Researcher: A leucine sits on a strand of the target, with arginines nearby and a helical patch alongside. The protein is an HTH marR-type domain-containing protein from Sphingomonadales, possibly just one domain of it.

Its sequence is: MAVLTSAFDNLLGYQMRRATAVLMADFVRTLSDFDMRPAEVTTLLVIAENPDCSQSEVGEAIAIKRANMVPIIARLIERDLVARTRVDGRSLALRVTEKGADLAADAWRRIAEHEARFRDRLAPEDLQTVLAALPVLRTAIDDAPSVGEQ

The starting design, a 69-residue minibinder, is: SKTLREKIKEAIKELEELLKDYKEVVKEAEKKGATEKTRKLAKRLLDDIQWFKDYIKLLEEKLAEEEAQ

Co-folded model of the target and the binder:
């Protein structure tokens, strides 16, 4: 029997990519019967927590460009999960429908179960260390090599 | 069950209504002076107008794909 050992085990980026792949796979599986992509679920949840938000505000909140937000919002409206309503008699705003609110609540419950499957693997101290460290890595690097060096 | 042509027609009608509303807001601001409320309303209307322009373009691209088959 051959045991394969990765030479990359000490590389931060490699370990993060491997861990992220497992987390994302479970996230997708957990929400698979929603017939929704992760970006659509995230968008629904943001609208549910911010009634009467604009499309630009949602895109900014989840860092998605306008061109990618158009089909996402269109699908949510088509499925009767989100509605555009007139506010002040003129402008349009986004809010969830009753069906959308029910789905958002179910999505949050499932996300909590997903999170628990991973958080429960860690000692509380280790979890807090990871949560404190990750924001440090999210800071942009002005002179960083392009994404293509990865 | 709406067709792409029906969706485009409905989107164009909505866009025309948004453009009319935007012109009315601008006209009110020219007569009475711009306020913070007027500026916010105009910005949201422009945001919606742009969304519908992008949506119509998406639907037209899909329609062209269907007709090429």

How do the two fit together?

Modeller: The binder's first helix runs past the target's Arg86, Arg90 and Leu92. Its second reaches from those strands to the helical patch around the target's Val70. All structures and effects on binding here are computed, not measured.

Researcher: Consider K53L. The binder's Lys53, on the second helix, has no steady contact with the target. Does the swap raise, lower or preserve predicted binding?

Modeller: It lowers predicted binding, and the variant has no reliable pose. The contacts don't explain why.

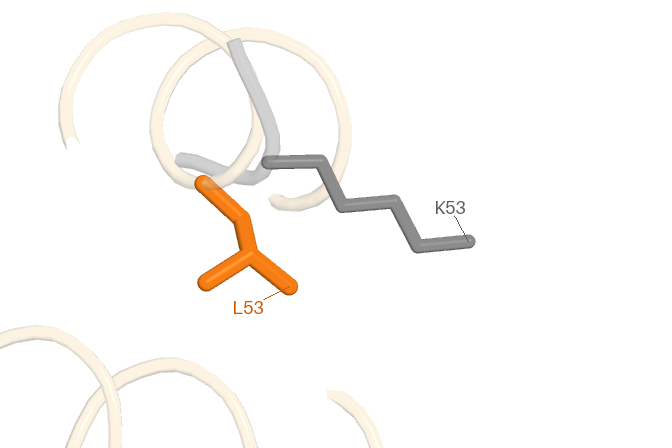
K53L laid onto the earlier pose, with the old side chain gray, the new one orange and no target residue, otherwise blue, near enough to draw. Dashes in these pictures mark polar contacts in a single prediction; the text goes by what most predictions agree on, which may be fewer bonds.

Researcher: Is the target predicted to be bound less tightly after E24D+D48Y+F52K? Glu24, on the first helix, grazes the target's Arg90. On the second, Asp48 packs against the target's Leu92 and hydrogen-bonds to its backbone, while Phe52 rests on Arg84 and Leu92.

Modeller: Yes, less tightly in the prediction, with no dependable placement. Tyrosine may crowd the strand, and lysine puts positive charge near the target's Arg84, but the swaps can't be separated.

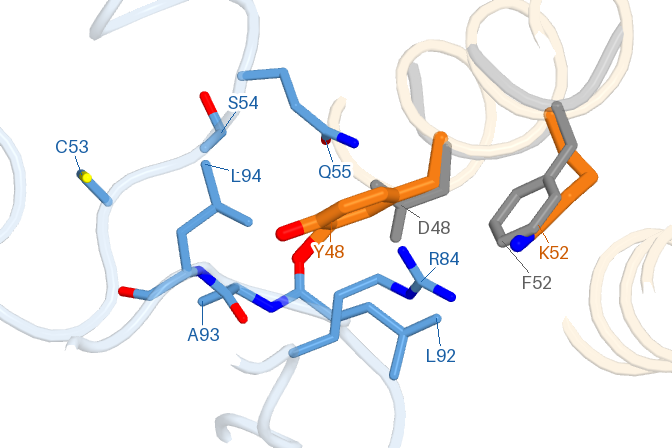
D48Y and F52K beside the target's Gln55, Arg84 and Leu92.

Researcher: How would K9A change modelled engagement? Lys9, on the first helix, makes no lasting contact with the target.

Modeller: Predicted engagement stays about the same. Alanine makes no steady contact either and generally suits a helix. The swap isn't kept.

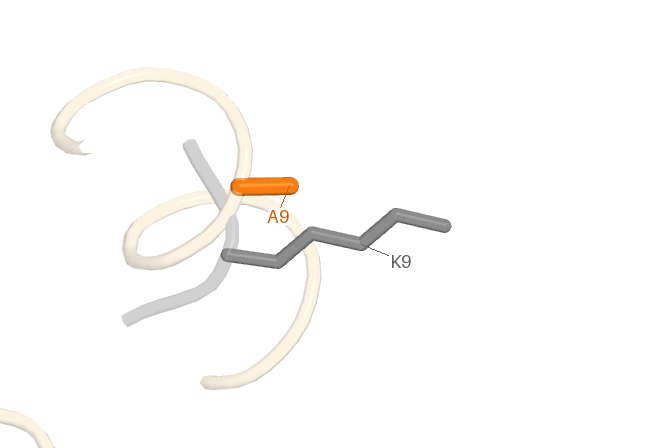
K9A, with no target residue close enough to draw.

Researcher: Would W51E strengthen the predicted grip? Trp51, on the second helix, hydrogen-bonds to the target's Gln55 and packs against it, Val70, Ile73, Ala74 and Arg84.

Modeller: No, the modelled grip weakens and the pose becomes uncertain. A smaller, charged glutamate probably can't replace a broad ring on this largely nonpolar patch.

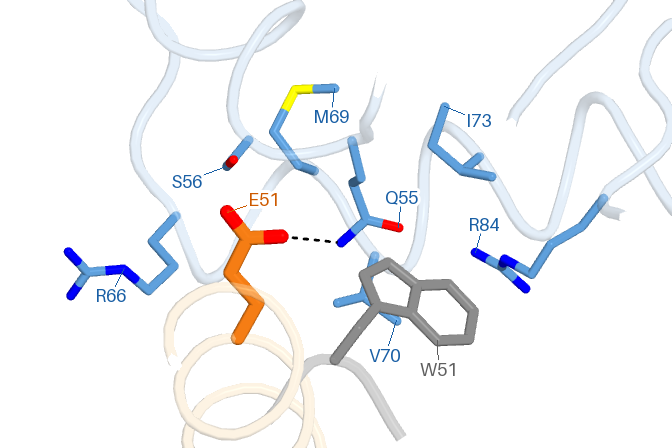
W51E among the target's Gln55, Val70, Ile73 and Arg84.

Researcher: Does D47G improve complementarity? Asp47, on the second helix, hydrogen-bonds to the target's Ser56 and forms a salt bridge with Arg66.

Modeller: No, predicted binding is essentially unchanged. Glycine only brushes the target's Ser56, so those polar contacts may gain little over contact with water. The starting design stands.

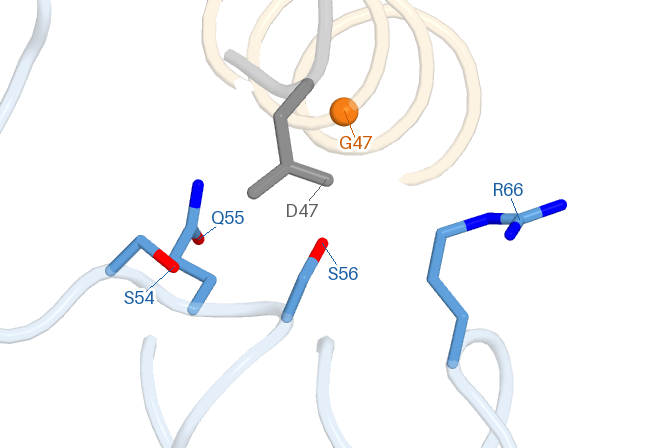
D47G near the target's Ser56 and Arg66.

Researcher: Consider D21N. Asp21, on the first helix, forms a salt bridge with the target's Arg86. Does computed binding rise, fall or hold?

Modeller: It is predicted to rise, making this the best design so far. Asn21 packs against the target's Arg90 and hydrogen-bonds to its backbone. An amide can donate a hydrogen bond where a carboxylate cannot, which may outweigh the lost charge pair. The binder's Glu14 also gains packing on Leu92, while Asp48 loses its packing there and Asp54 loses its packing on the target's Val70.

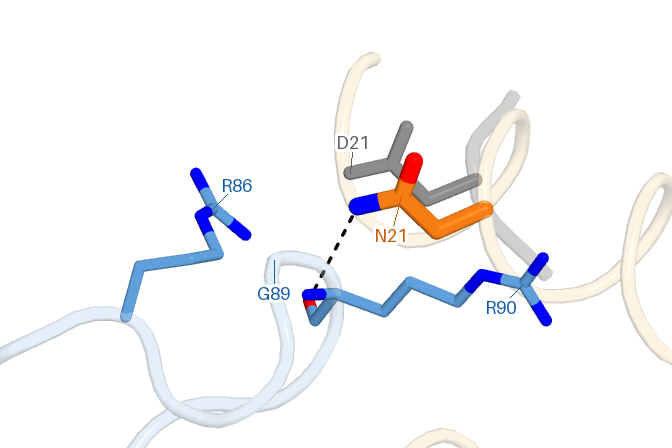
D21N beside the target's Arg86, Gly89 and Arg90.

Researcher: Is the target expected to be held less tightly after E14M+L41Q+L58M? Glu14, on the first helix, pairs with the target's Arg86 and touches Leu92. On the second, Leu41 lies against Arg90 and Leu58 against the target's Pro71.

Modeller: No, more tightly, by prediction, and all three carry forward. Met14 packs on the target's Leu92, Gln41 skims Asp88, Arg90 and Ser91, and Met58 covers Val70 as well as Pro71. The binder's Glu17 takes over the bridge to Arg86. Flexible methionines may fit these nonpolar spots well, though no single swap can be credited.

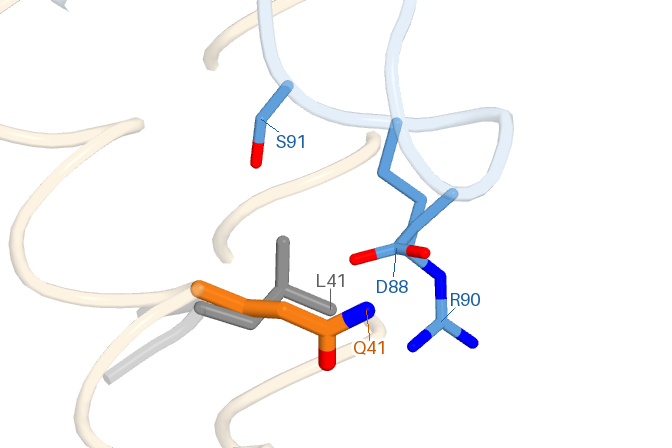
L41Q near the target's Asp88, Arg90 and Ser91.

Researcher: How would L18G alter predicted engagement? Leu18, on the first helix, sits against the target's Leu92.

Modeller: It greatly weakens modelled engagement, and no convincing pose emerges. Glycine removes the side chain that meets Leu92 and may also loosen the helix.

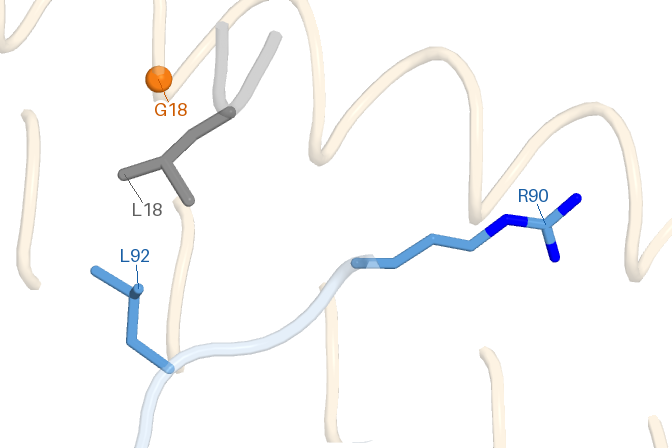
L18G laid onto the earlier pose, near the target's Arg90 and Leu92.

Researcher: Would E24Q+D54Y+Y55V tighten the modelled grip? Glu24 grazes the target's Arg90. On the second helix, Asp54 lightly touches the target's Arg66 and Val70, and Tyr55 lies over Val70 and Ala74.

Modeller: No, the predicted grip is far weaker, with no trustworthy pose. Valine would cover less than the tyrosine ring and is less at home in a helix. The new bulk or the lost negative charges could matter too.

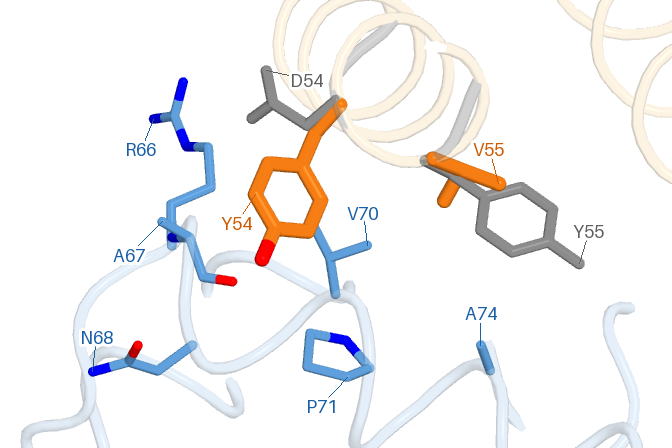
D54Y and Y55V laid onto the earlier pose, by the target's Arg66, Val70, Pro71 and Ala74.

Researcher: Does R44L+L45D improve the fit? On the second helix, Arg44 hydrogen-bonds to the backbone of the target's Asp52 and Leu92 and packs against Ser54, Val87 and Ser91. Leu45 just reaches the target's Arg90 and Ser91.

Modeller: No, computed binding worsens sharply and the placement is unreliable. Leucine can't make arginine's side-chain hydrogen bonds, and aspartate may put charge in a sheltered spot. Either could be responsible.

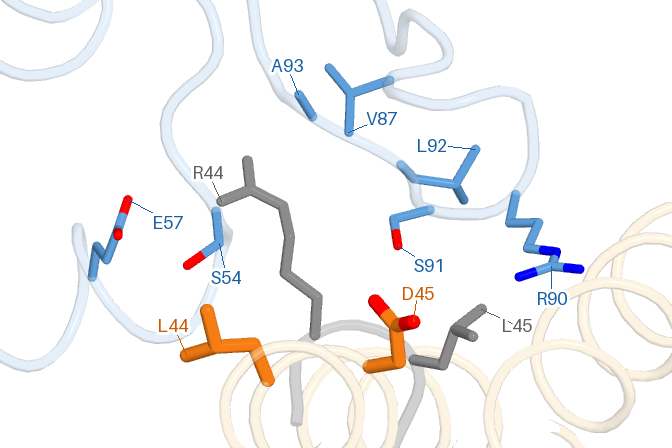
R44L and L45D laid onto the earlier pose, near the target's Ser54, Val87, Ser91 and Leu92.

Researcher: Consider E60K. Glu60, on the second helix, has no steady partner on the target. Is modelled binding raised, lowered or preserved?

Modeller: It is roughly preserved in the prediction. Lysine finds no partner either, which probably explains why the charge reversal matters so little. It isn't adopted.

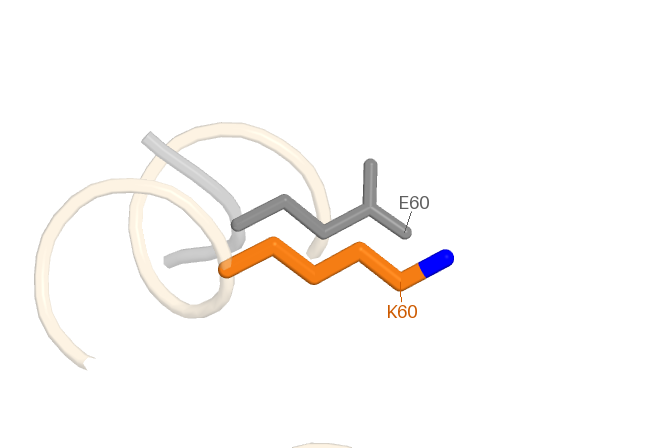
E60K, with no target residue within drawing range.

Researcher: Will predicted binding be looser after N21Q+L45K+F52W? Asn21 holds the target's Arg90 through packing and a backbone hydrogen bond, Leu45 brushes Arg90 and Ser91, and Phe52 lies against Arg84 and Leu92.

Modeller: Yes, it is expected to be much looser, and the pose is in doubt. Glutamine may overshoot the backbone, lysine brings positive charge toward the target's Arg90, and tryptophan may be too large. Their shares are unknown.

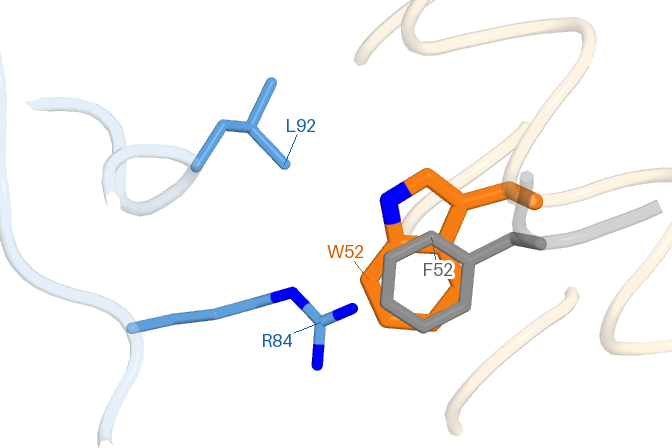
F52W beside the target's Arg84 and Leu92.

Researcher: How would K9A+D48N change computed engagement? Lys9 still has no steady contact. Asp48 now hydrogen-bonds to the target's Gln55 and Leu92 backbone, and packs on Leu92.

Modeller: It strengthens predicted engagement, and both swaps enter the best design so far. Ala9 stays out of contact, while Asn48 keeps the Leu92 contacts without the Gln55 bond. The binder's Glu24 gains a bridge to Arg90, Leu45 packs on Ser91, and Asp47 bonds to the Gln55 backbone. Its Arg44 loses the Leu92 bond and Trp51 the Gln55 bond. K9A alone changed little earlier, so D48N is the likelier cause, perhaps because a neutral amide is easier to bury.

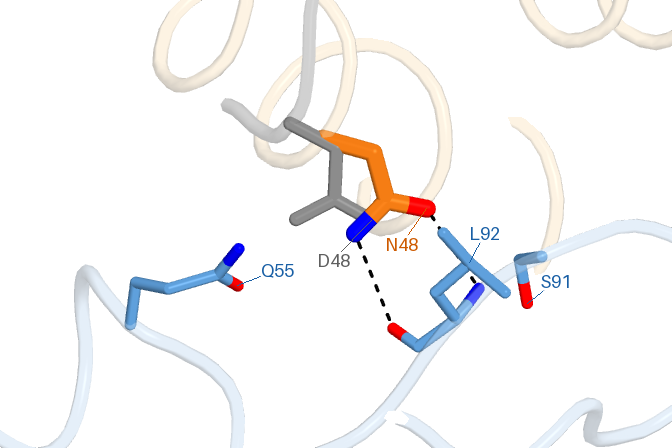
D48N beside the target's Gln55, Ser91 and Leu92.

Researcher: Would E24D+Q41T strengthen the predicted hold? Glu24 bridges to the target's Arg90, and Gln41 rests against Asp88.

Modeller: No, modelled binding stays roughly where it was, so neither is kept. The shorter Asp24 hardly reaches the target's Arg90, while Thr41 keeps the packing on Asp88 and adds a hydrogen bond. The changes may cancel, or both may be minor.

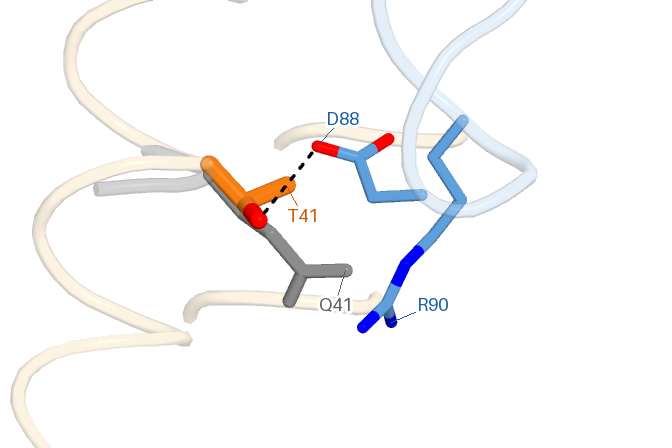
Q41T near the target's Asp88 and Arg90.

Researcher: Does L18H+E28K+M58L improve complementarity? Leu18 touches the target's Leu92, Glu28 on the first helix pairs with Arg90, and Met58 spans Val70 and Pro71.

Modeller: No, predicted binding worsens. His18 still meets the target's Leu92, but the binder's Met14 no longer does. Lys28 has no steady contact, and Leu58 keeps only Pro71. The lost charge pair and thinner nonpolar cover could both contribute.

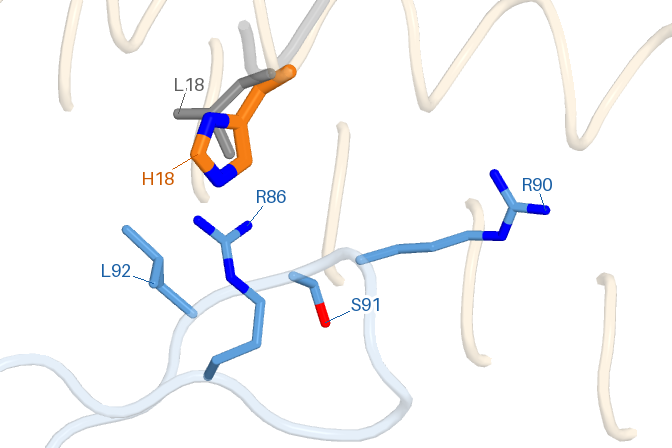
L18H near the target's Arg86, Arg90 and Leu92.

Researcher: Consider Q41E+N48D+F52Y. Gln41 lies against the target's Asp88, Asn48 packs on Leu92 and bonds to its backbone, and Phe52 touches Arg84 and Leu92. Does computed binding go up, go down or stay put?

Modeller: It goes far down in the prediction. Glu41 bridges to the target's Arg90 but sits near the like-charged Asp88. Asp48 pairs with Arg84, Tyr52 packs on and hydrogen-bonds to Arg84, and both leave Leu92. The binder's Glu24 loses its bridge, and its Lys37 comes close to the positive Arg90. The new polar contacts apparently don't repay the repulsion and lost packing.

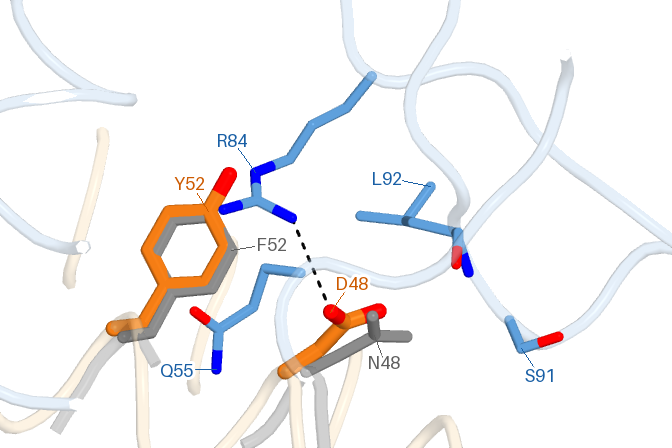
N48D and F52Y among the target's Gln55, Arg84 and Leu92.

Researcher: Which design comes out best overall?

Modeller: The one from the K9A+D48N round, carrying K9A+E14M+D21N+L41Q+D48N+L58M. It is predicted to bind far better than the start, with a confidently modelled interface.

Its sequence is: SKTLREKIAEAIKMLEELLKNYKEVVKEAEKKGATEKTRKQAKRLLDNIQWFKDYIKMLEEKLAEEEAQ

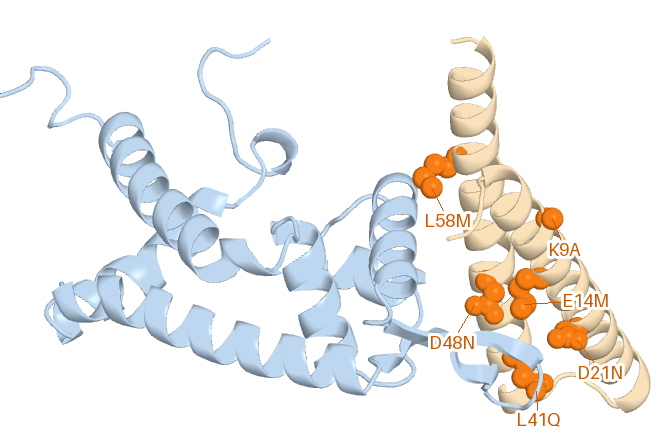
The final complex, with the target pale blue, the binder pale orange and the side chains that differ from the start as orange spheres.

Researcher: What does this target want from a binder?

Modeller: The predictions favor nonpolar cover on two patches. The binder's Met14, Leu18 and Phe52 surround the target's Leu92, while Trp51, Tyr55 and Met58 cover the helix bearing Val70. Short neutral amides at binder positions 21 and 48 meet the backbone of the target's Arg90 and Leu92, and the binder's Arg44 reaches the backbone of Asp52. Binder glutamates at 17, 24 and 28 pair with the target's Arg86 and Arg90, and a neutral polar residue at 41 suits Asp88.

They disfavor stripping the side chain from binder position 18 or putting glutamate at 51. Charge at 45, acid at 41 and replacements for Phe52 also look risky, though those come only from combined swaps. Positions 9, 47 and 60 tolerate the changes tried, but Lys53 shows that a residue without contacts can still matter. Salt bridges alone are a poor guide here, since predicted binding can rise when one is lost and fall when new ones form.